# A minibinder against a Youngiibacter C-GCAxxG-C-C family protein

Our target is a C-GCAxxG-C-C family protein from Youngiibacter: MSESNETNLDKMMERAEVSAKGYFREGFNCSECVFQSFLDLGLTDLPREVIALSSGFGGGIGMTRNTCGALLGAAMSVAAVKGRKDPKAKEDIKERIEELYSEGGIYSIFSSLVKEFEEKYGTVSCKEITDVYPDWHSRERKKNCQSIVGYAAALGVKYALKQI

We start from this 79-residue minibinder: GPEPPEDDSPSSLTRYVNAADAEPEQYSEEKMQRALDQFRRQVQRLKEAGELNRDIDSQLDFVEDSFEEMIEAIRRRNQ

Computed backbone of the complex, before any changes:
């Protein structure tokens, strides 16, 4: 009766967005915000300690301001569901390669994620996104990055659950 | 719940703001103002203890702004 106009996907995307923005206030870095908000949804059996894999990617990988840490957190979220848990599962090397490169294969999911992020922001670069602000500690930079963290968290859920 | 946490550390108070962001209709302006006052007192204690640097201060300023924005949003909704 009440399954009405809300989709489970839309609810999870919205929950992840809100949670990730909240983690940004709690001293999590941008990658940690996104990946932790995903892990909170219970969509993977990975142990909670895998959050540690996200720490080095904040500030565009250790404050080098390369790839946006929020986007990298979204990629980790997708990988937690769609990543190869055993890259040797196919015995044939050709099949291992096809799993990655084929239409609808693993890389196509991640490239679609990145394309959608890039369509929204015009770039994937932390440096390009943040150079328009006075400095790293500016209020405007933090507000903008918090918004990006929320968007990337929702995007991670979308692509983690996307059917090919 | 809508009650401020008994642990008034900055991280506990920040989670209170985060909960209000998720479910804003459950929180009153008065309760949010009390949480902001508690947050400010804890920030002042850290300052007096010599435990702030630019990175920490910047983060805590951002959290304070978040409290103020939430309170203003509650005021607008109730008017």
């Amino acid at each position: 009766m009440s399954e009405s106009n809300e989709t489970n996907l839309d609810k999870m995307m919205e929950r992840a967005e809100v949670s990730a923005k909240g983690y940004f206030r709690e001293g999590f870095n941008c990658s940690e915000c996104v990946f932790q908000s995903f892990l909170d949804l219970g969509l993977t059996d990975l142990p909670r300690e895998v959050i540690a894999l996200s720490s080095g990617f904040g500030g565009g990988i250790g404050m080098t301001r390369n790839t946006c840490g929020a986007l990298l957190g979204a990629a980790m979220s997708v990988a937690a569901v769609k990543g190869r848990k055993d890259p040797k599962a196919k015995e044939d090397i050709k099949e291992r390669i096809e799993e990655l490169y084929s239409e609808g294969g693993i890389y196509s999911i991640f490239s679609s994620l990145v394309k959608e992020f890039e369509e929204k922001y015009g770039t994937v670069s932390c440096k390009e996104i943040t150079d328009v602000y006075p400095d790293w500690h500016s209020r405007e930079r933090k507000k903008n990055c918090q918004s990006i963290v929320g968007y990337a968290a929702a995007l991670g859920v979308k692509y983690a659950l996307k059917q090919i | 719940g809508p009650e401020p946490p008994e642990d008034d550390s900055p991280s506990s108070l920040t989670r209170y703001v985060n909960a209000a962001d998720a479910e804003p209709e459950q929180y009153s302006e008065e309760k949010m103002q009390r949480a902001l006052d508690q947050f400010r007192r804890q920030v002042q204690r850290l300052k007096e203890a010599g435990e702030l640097n630019r990175d920490i201060d910047s983060q805590l300023d951002f959290v304070e702004d978040s409290f103020e924005e939430m309170i203003e949003a509650i005021r607008r909704r109730n008017q």

Let's look at the site, which spans two stretches of the target. One includes G22, F24, R25 and E26. The other runs from a loop carrying D135 and H137 into a positively charged helix with R139, R141, K142 and K143. The binder's first helix meets the first stretch, and its third helix reaches across both.

Every structure and outcome here comes from computation, and none has been checked by experiment. We compare each design with the best so far, which we call the working design.

## N18A

Relative to the working design, N18A is predicted to weaken the association with the target. On the binder's first helix, N18 rests against target G22 and hydrogen bonds to its backbone, as well as to R25 and E26. Alanine only touches E26, and binder S58 also loses its hydrogen bond to the backbone of target H137. The likely cost is the missing amide, whose bonds a methyl group cannot make. We keep the starting design.

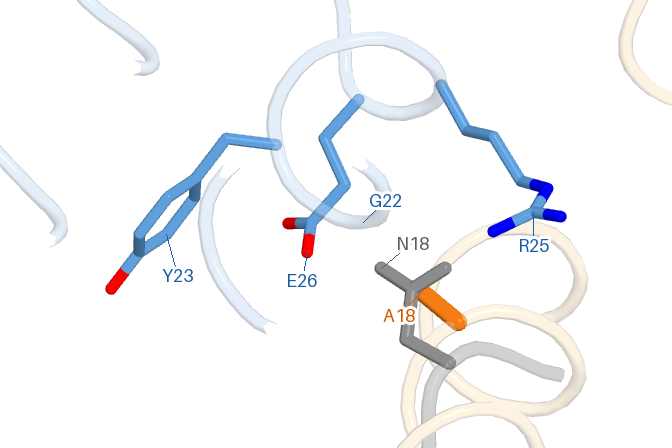
N18A beside target G22, R25 and E26, with the old side chain in gray, the new one in orange and the target's residues in blue. Each close-up shows one of several predicted models, with close polar atoms joined by dashes; some don't hold up in repeat predictions, and the text doesn't count them.

## S58Y

Swap in S58Y and we expect a much weaker binder. The small S58, on the third helix, sits against target H137 and bonds to its backbone. With tyrosine, the binder cannot be placed reliably, perhaps because the ring has no room beside that loop.

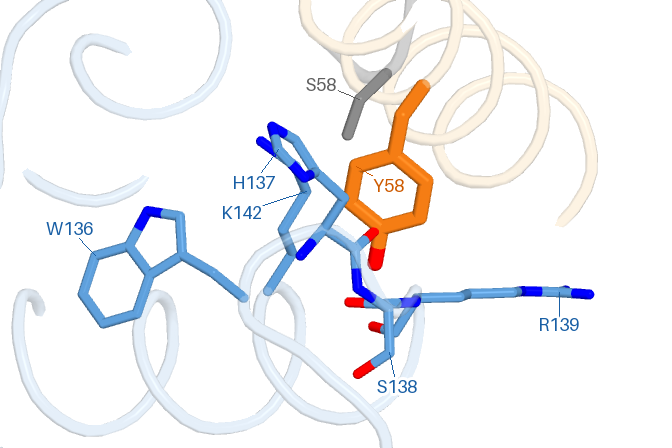
S58Y overlaid on the working design's pose, near target W136, H137 and S138.

## R15H, R54N and E69D

Our model suggests that R15H, R54N and E69D together greatly hinder recognition of the target. Binder R15 only grazes target E26, but R54 forms a salt bridge with target D135, and E69 with target K143. The variant has no dependable predicted complex. Its shorter side chains may fall short of those partners, though we cannot single out one substitution.

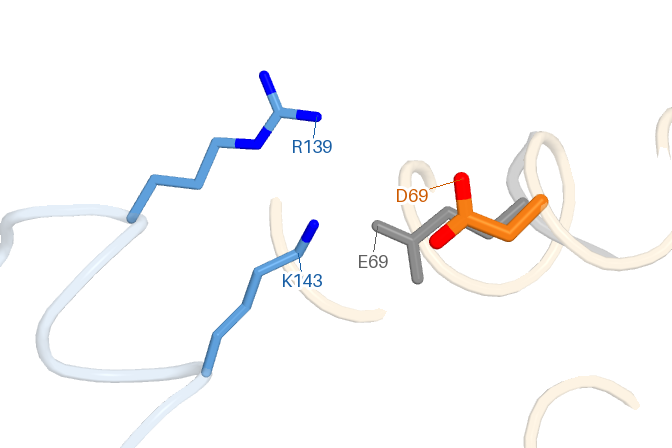
E69D overlaid on the working design's pose, near target R139 and K143.

## T14Y, N18E and V63D

Compared with the working design, T14Y, N18E and V63D sharply weaken the predicted association. All three original residues contact target R25, and T14 and N18 also meet E26. We get no trustworthy arrangement afterward. A bulky ring and added negative charge near target E26 could each disturb this patch.

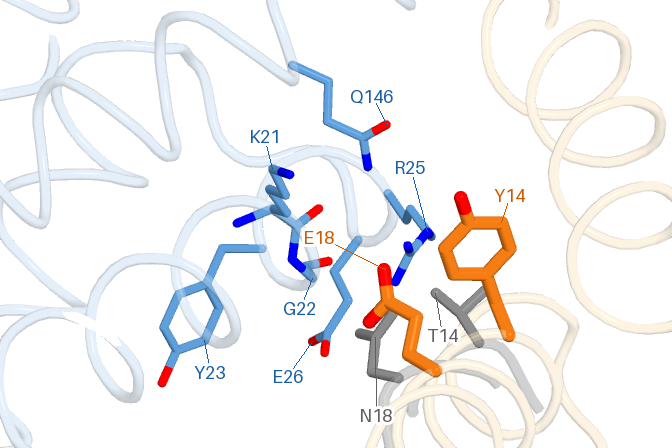
N18E and T14Y overlaid on the working design's pose, near target G22, R25 and E26.

## R15Q, A22G and D65H

Bring in R15Q, A22G and D65H and the binder is predicted to end up far weaker. Binder R15 and A22 hardly reach the target, whereas D65 forms a salt bridge with target R139. The new contacts are uncertain. Histidine gives up the negative charge, and glycine may loosen the first helix, so either could contribute.

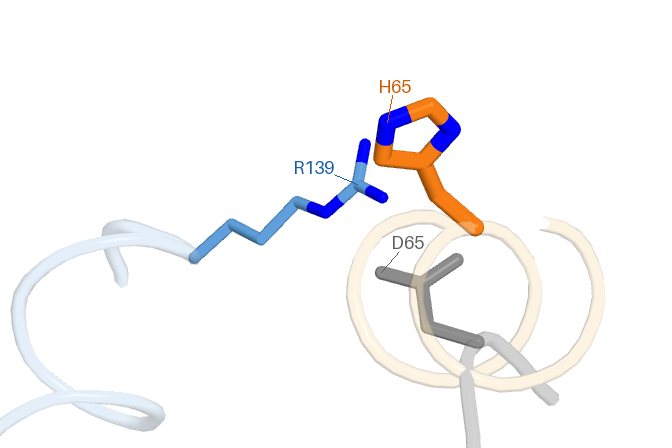
D65H overlaid on the working design's pose, beside target R139.

## E69K

Our model suggests that E69K severely hinders recognition. Binder E69, on the third helix, pairs with target K143, and the lysine variant finds no convincing placement. Reversing the charge probably turns attraction into repulsion beside the target's basic helix.

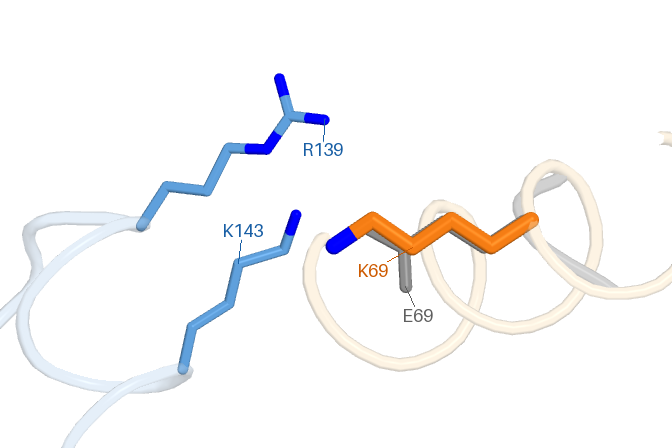
E69K overlaid on the working design's pose, near target R139 and K143.

## R15N, N18Q and A22M

Relative to the working design, R15N, N18Q and A22M weaken the modelled association. Binder positions 15 and 22 go from marginal contact to nothing steady. Q18 touches target E26 but makes none of asparagine's hydrogen bonds, suggesting that the extra methylene misplaces the amide. Binder T14 also loses contact with target E26, and S58 its bond to target H137. This resembles N18A, although the other substitutions may share the cost.

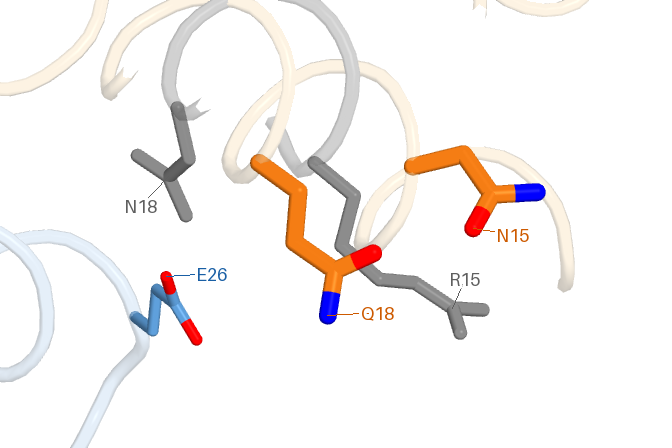
N18Q and R15N beside target E26, with the old binder overlaid on the new pose.

## T14D, D21Y and F62T

Swap in T14D, D21Y and F62T and the prediction is a much weaker binder. Binder T14 lies against target R25 and E26, D21 forms a salt bridge with R25, and F62 nestles among target F24, R25, K142, K143 and Q146. No reliable complex emerges. Plausibly it suffers from an acid beside E26, a lost charge pair and a smaller central side chain.

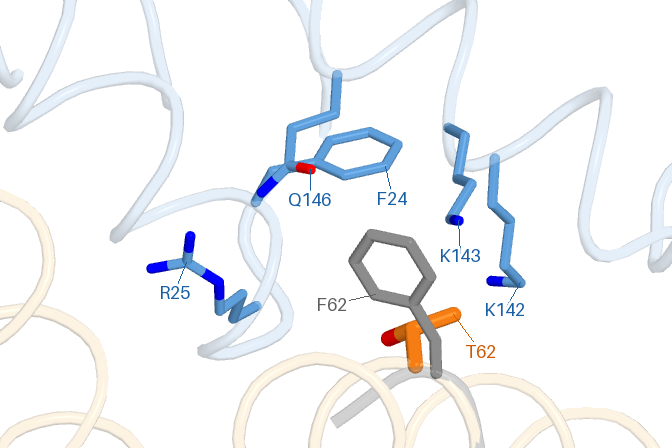
F62T overlaid on the working design's pose, among target F24, R25, K142, K143 and Q146.

## N18D

Our model suggests that N18D strongly hinders recognition. Asparagine bonds to the target's G22 backbone, R25 and E26; with aspartate, the binder's position is unresolved. The two side chains are nearly the same size, so chemistry is the likely reason: aspartate lacks the amide's hydrogen bond donor and brings a negative charge close to target E26.

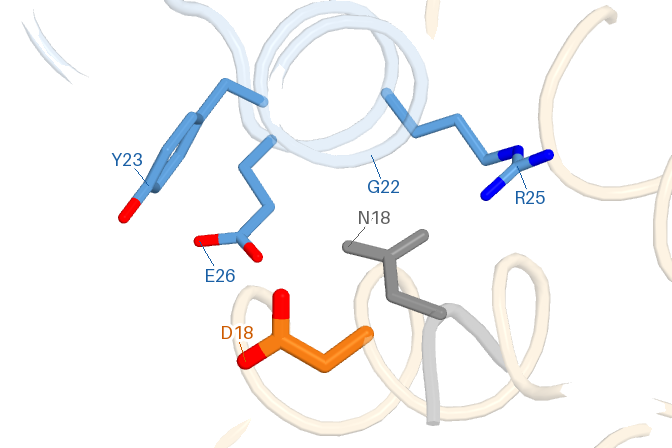
N18D overlaid on the working design's pose, near target G22, R25 and E26.

## R54N, F62L and D65Q

Against the working design, R54N, F62L and D65Q greatly weaken the computed association. They remove the charges that pair with target D135 and R139, and shrink the side chain that lies between target F24 and K143. Any of these could matter, and we have no credible new structure to help us choose.

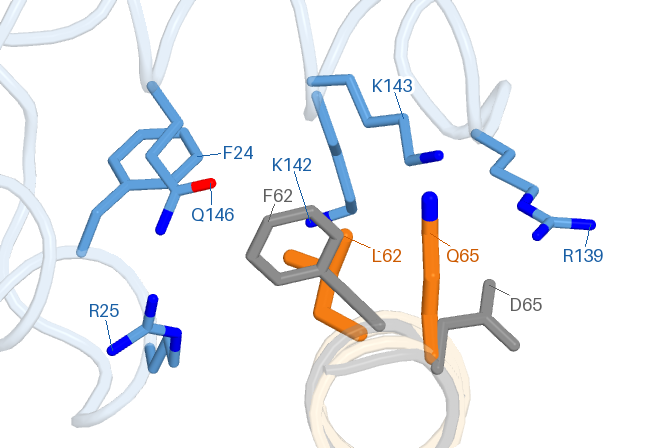
F62L and D65Q overlaid on the working design's pose, near target F24, R139, K142 and K143.

## N18S, R54Q and V63A

Put in N18S, R54Q and V63A and we expect a far weaker binder. The original residues supply hydrogen bonds around target G22, the salt bridge to D135 and packing against R25. The variant's placement is uncertain, but each replacement is shorter and glutamine is uncharged, so all those contacts may suffer.

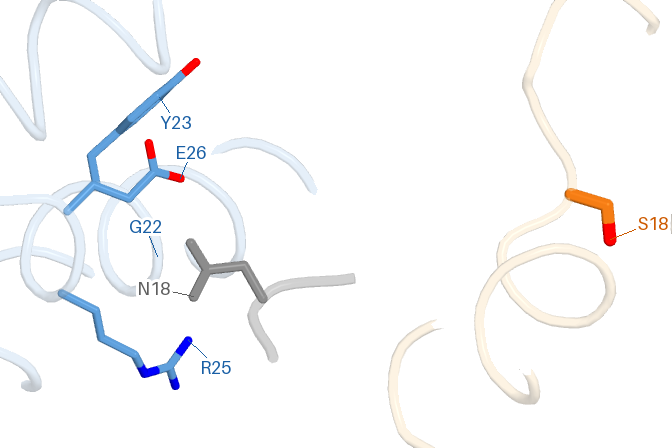
N18S overlaid on the working design's pose, near target G22, R25 and E26.

## N18G, R54Y and F62L

Our model suggests that N18G, R54Y and F62L greatly hinder recognition. With no settled complex, we can only infer why. Glycine has no side chain to bond with target G22, R25 or E26, tyrosine cannot form the salt bridge to D135, and leucine may fit less well beside target F24.

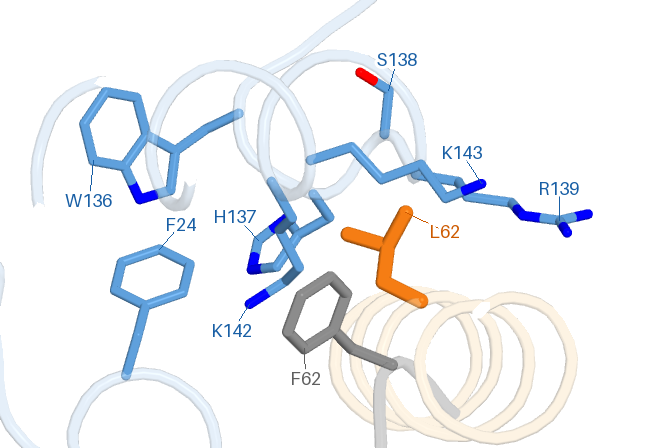
F62L overlaid on the working design's pose, near target F24, R139, K142 and K143.

## A22F, Q59R and E69D

Relative to the working design, A22F, Q59R and E69D are predicted to weaken the association greatly. Binder A22 just brushes target V18, Q59 hydrogen bonds to target K142 and the backbone of F24 and R25, and E69 pairs with target K143. The new arrangement is unclear. Arginine may be repelled by K142, aspartate may not reach K143, and phenylalanine may crowd the edge. Our working design is still the starting sequence.

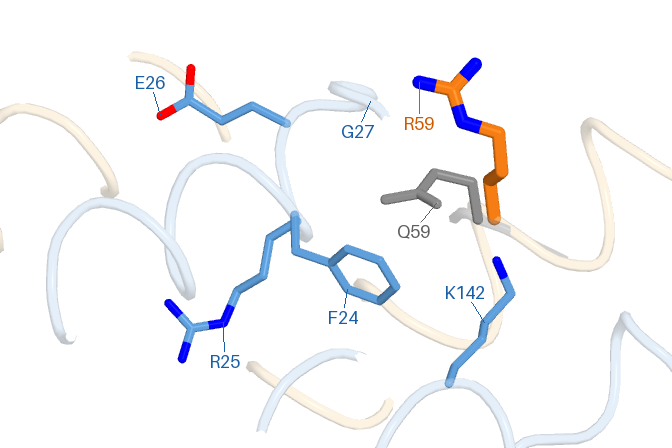
Q59R overlaid on the working design's pose, near target F24, R25 and K142.

## S66D

Swap in S66D and the binder is predicted to end up much stronger. Serine at this third-helix position scarcely meets target R25. Aspartate forms salt bridges with target R25 and K143 and a hydrogen bond to Q146. The gain probably comes from placing a negative charge between basic residues from both stretches of the site. Notice that binder S58 loses its backbone bond to target H137 here too, so that bond appears dispensable. We carry S66D forward.

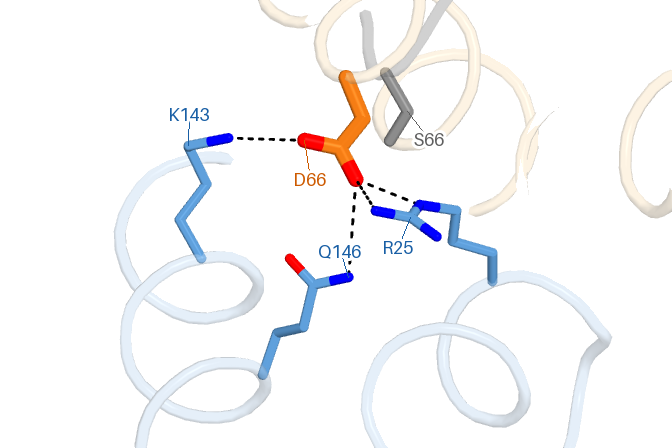
S66D with target R25, K143 and Q146.

## E48D, Q59N and F62M

Our model suggests that E48D, Q59N and F62M together enhance recognition. Binder position 48, on the second helix, has no lasting target contact before or after. N59 gives up the backbone bond to target F24, keeps the bonds to the R25 backbone and K142, and now rests against K142. M62 retains phenylalanine's neighbors and adds target R25, which the ring no longer packs against in the working design. Flexible methionine may suit this hollow among long side chains, though its effect is not isolated.

Elsewhere, binder D21 gains contact with target V18 and binder D65 with target K143, while T14 slips off target E26. All three substitutions join the working design.

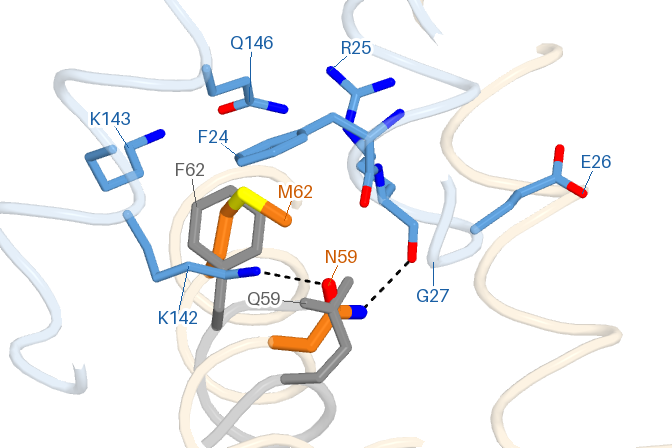
F62M and Q59N with target F24, R25, K142, K143 and Q146.

## P10V, D55E and D61A

Relative to the working design, P10V, D55E and D61A strengthen the predicted association. Binder position 10 makes no steady target contact as either residue. D55 lies against target H137 and hydrogen bonds to it; E55 keeps the bond and trades the packing for salt bridges with target R141 and K142, presumably through its longer reach. A61 settles against target R139, which D61 only skims. Binder T14 regains target E26, and binder V17 loses contact with target R25. The new salt bridges are a plausible explanation, but the result belongs to the set, and we keep all three.

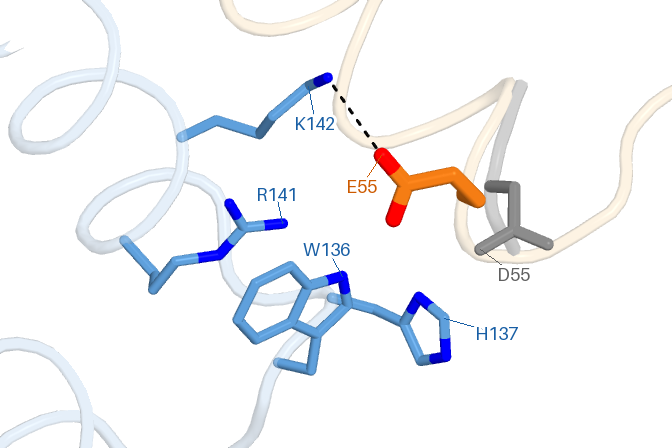
D55E with target W136, H137, R141 and K142.

## What this target wants

The best design combines P10V, E48D, D55E, Q59N, D61A, F62M and S66D. Its interface is modelled with confidence, and it is predicted to bind far better than the start.

Here is its sequence: GPEPPEDDSVSSLTRYVNAADAEPEQYSEEKMQRALDQFRRQVQRLKDAGELNREIDSNLAMVEDDFEEMIEAIRRRNQ

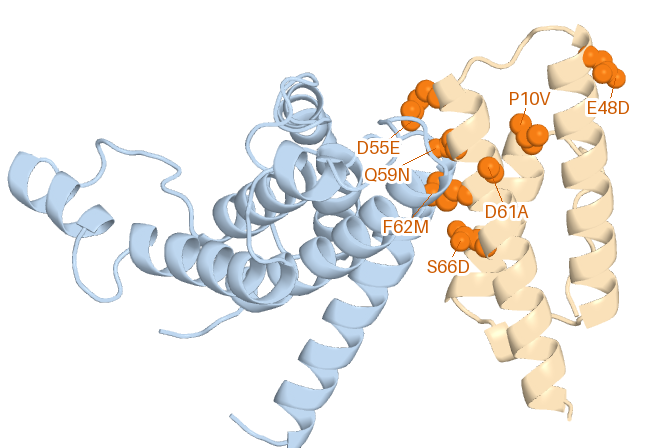
The final complex, with the target in pale blue, the binder in pale orange and the side chains that differ from the start as orange spheres.

The predictions favor acidic side chains along the binder's third helix, placed to reach the target's basic residues. The clearest case is D66, between target R25 and K143. It is joined by E55 facing R141 and K142, D65 facing R139, and E69 facing K143. Placement seems to matter, since the best design has alanine at 61 and keeps a positive R54 opposite target D135.

In the middle, they favor a sizeable hydrophobic side chain at binder position 62, methionine or phenylalanine, and an amide at 59 to bond with the target's backbone and K142. On the first helix, they favor keeping asparagine at 18, with T14 and D21 meeting target R25.

They argue against alanine or aspartate at 18, a bulky ring at 58 and a positive charge at 69. Replacing R54 or D65, shortening E69, or putting leucine or threonine at 62 also looks unfavorable, although we see those substitutions only in combination with others.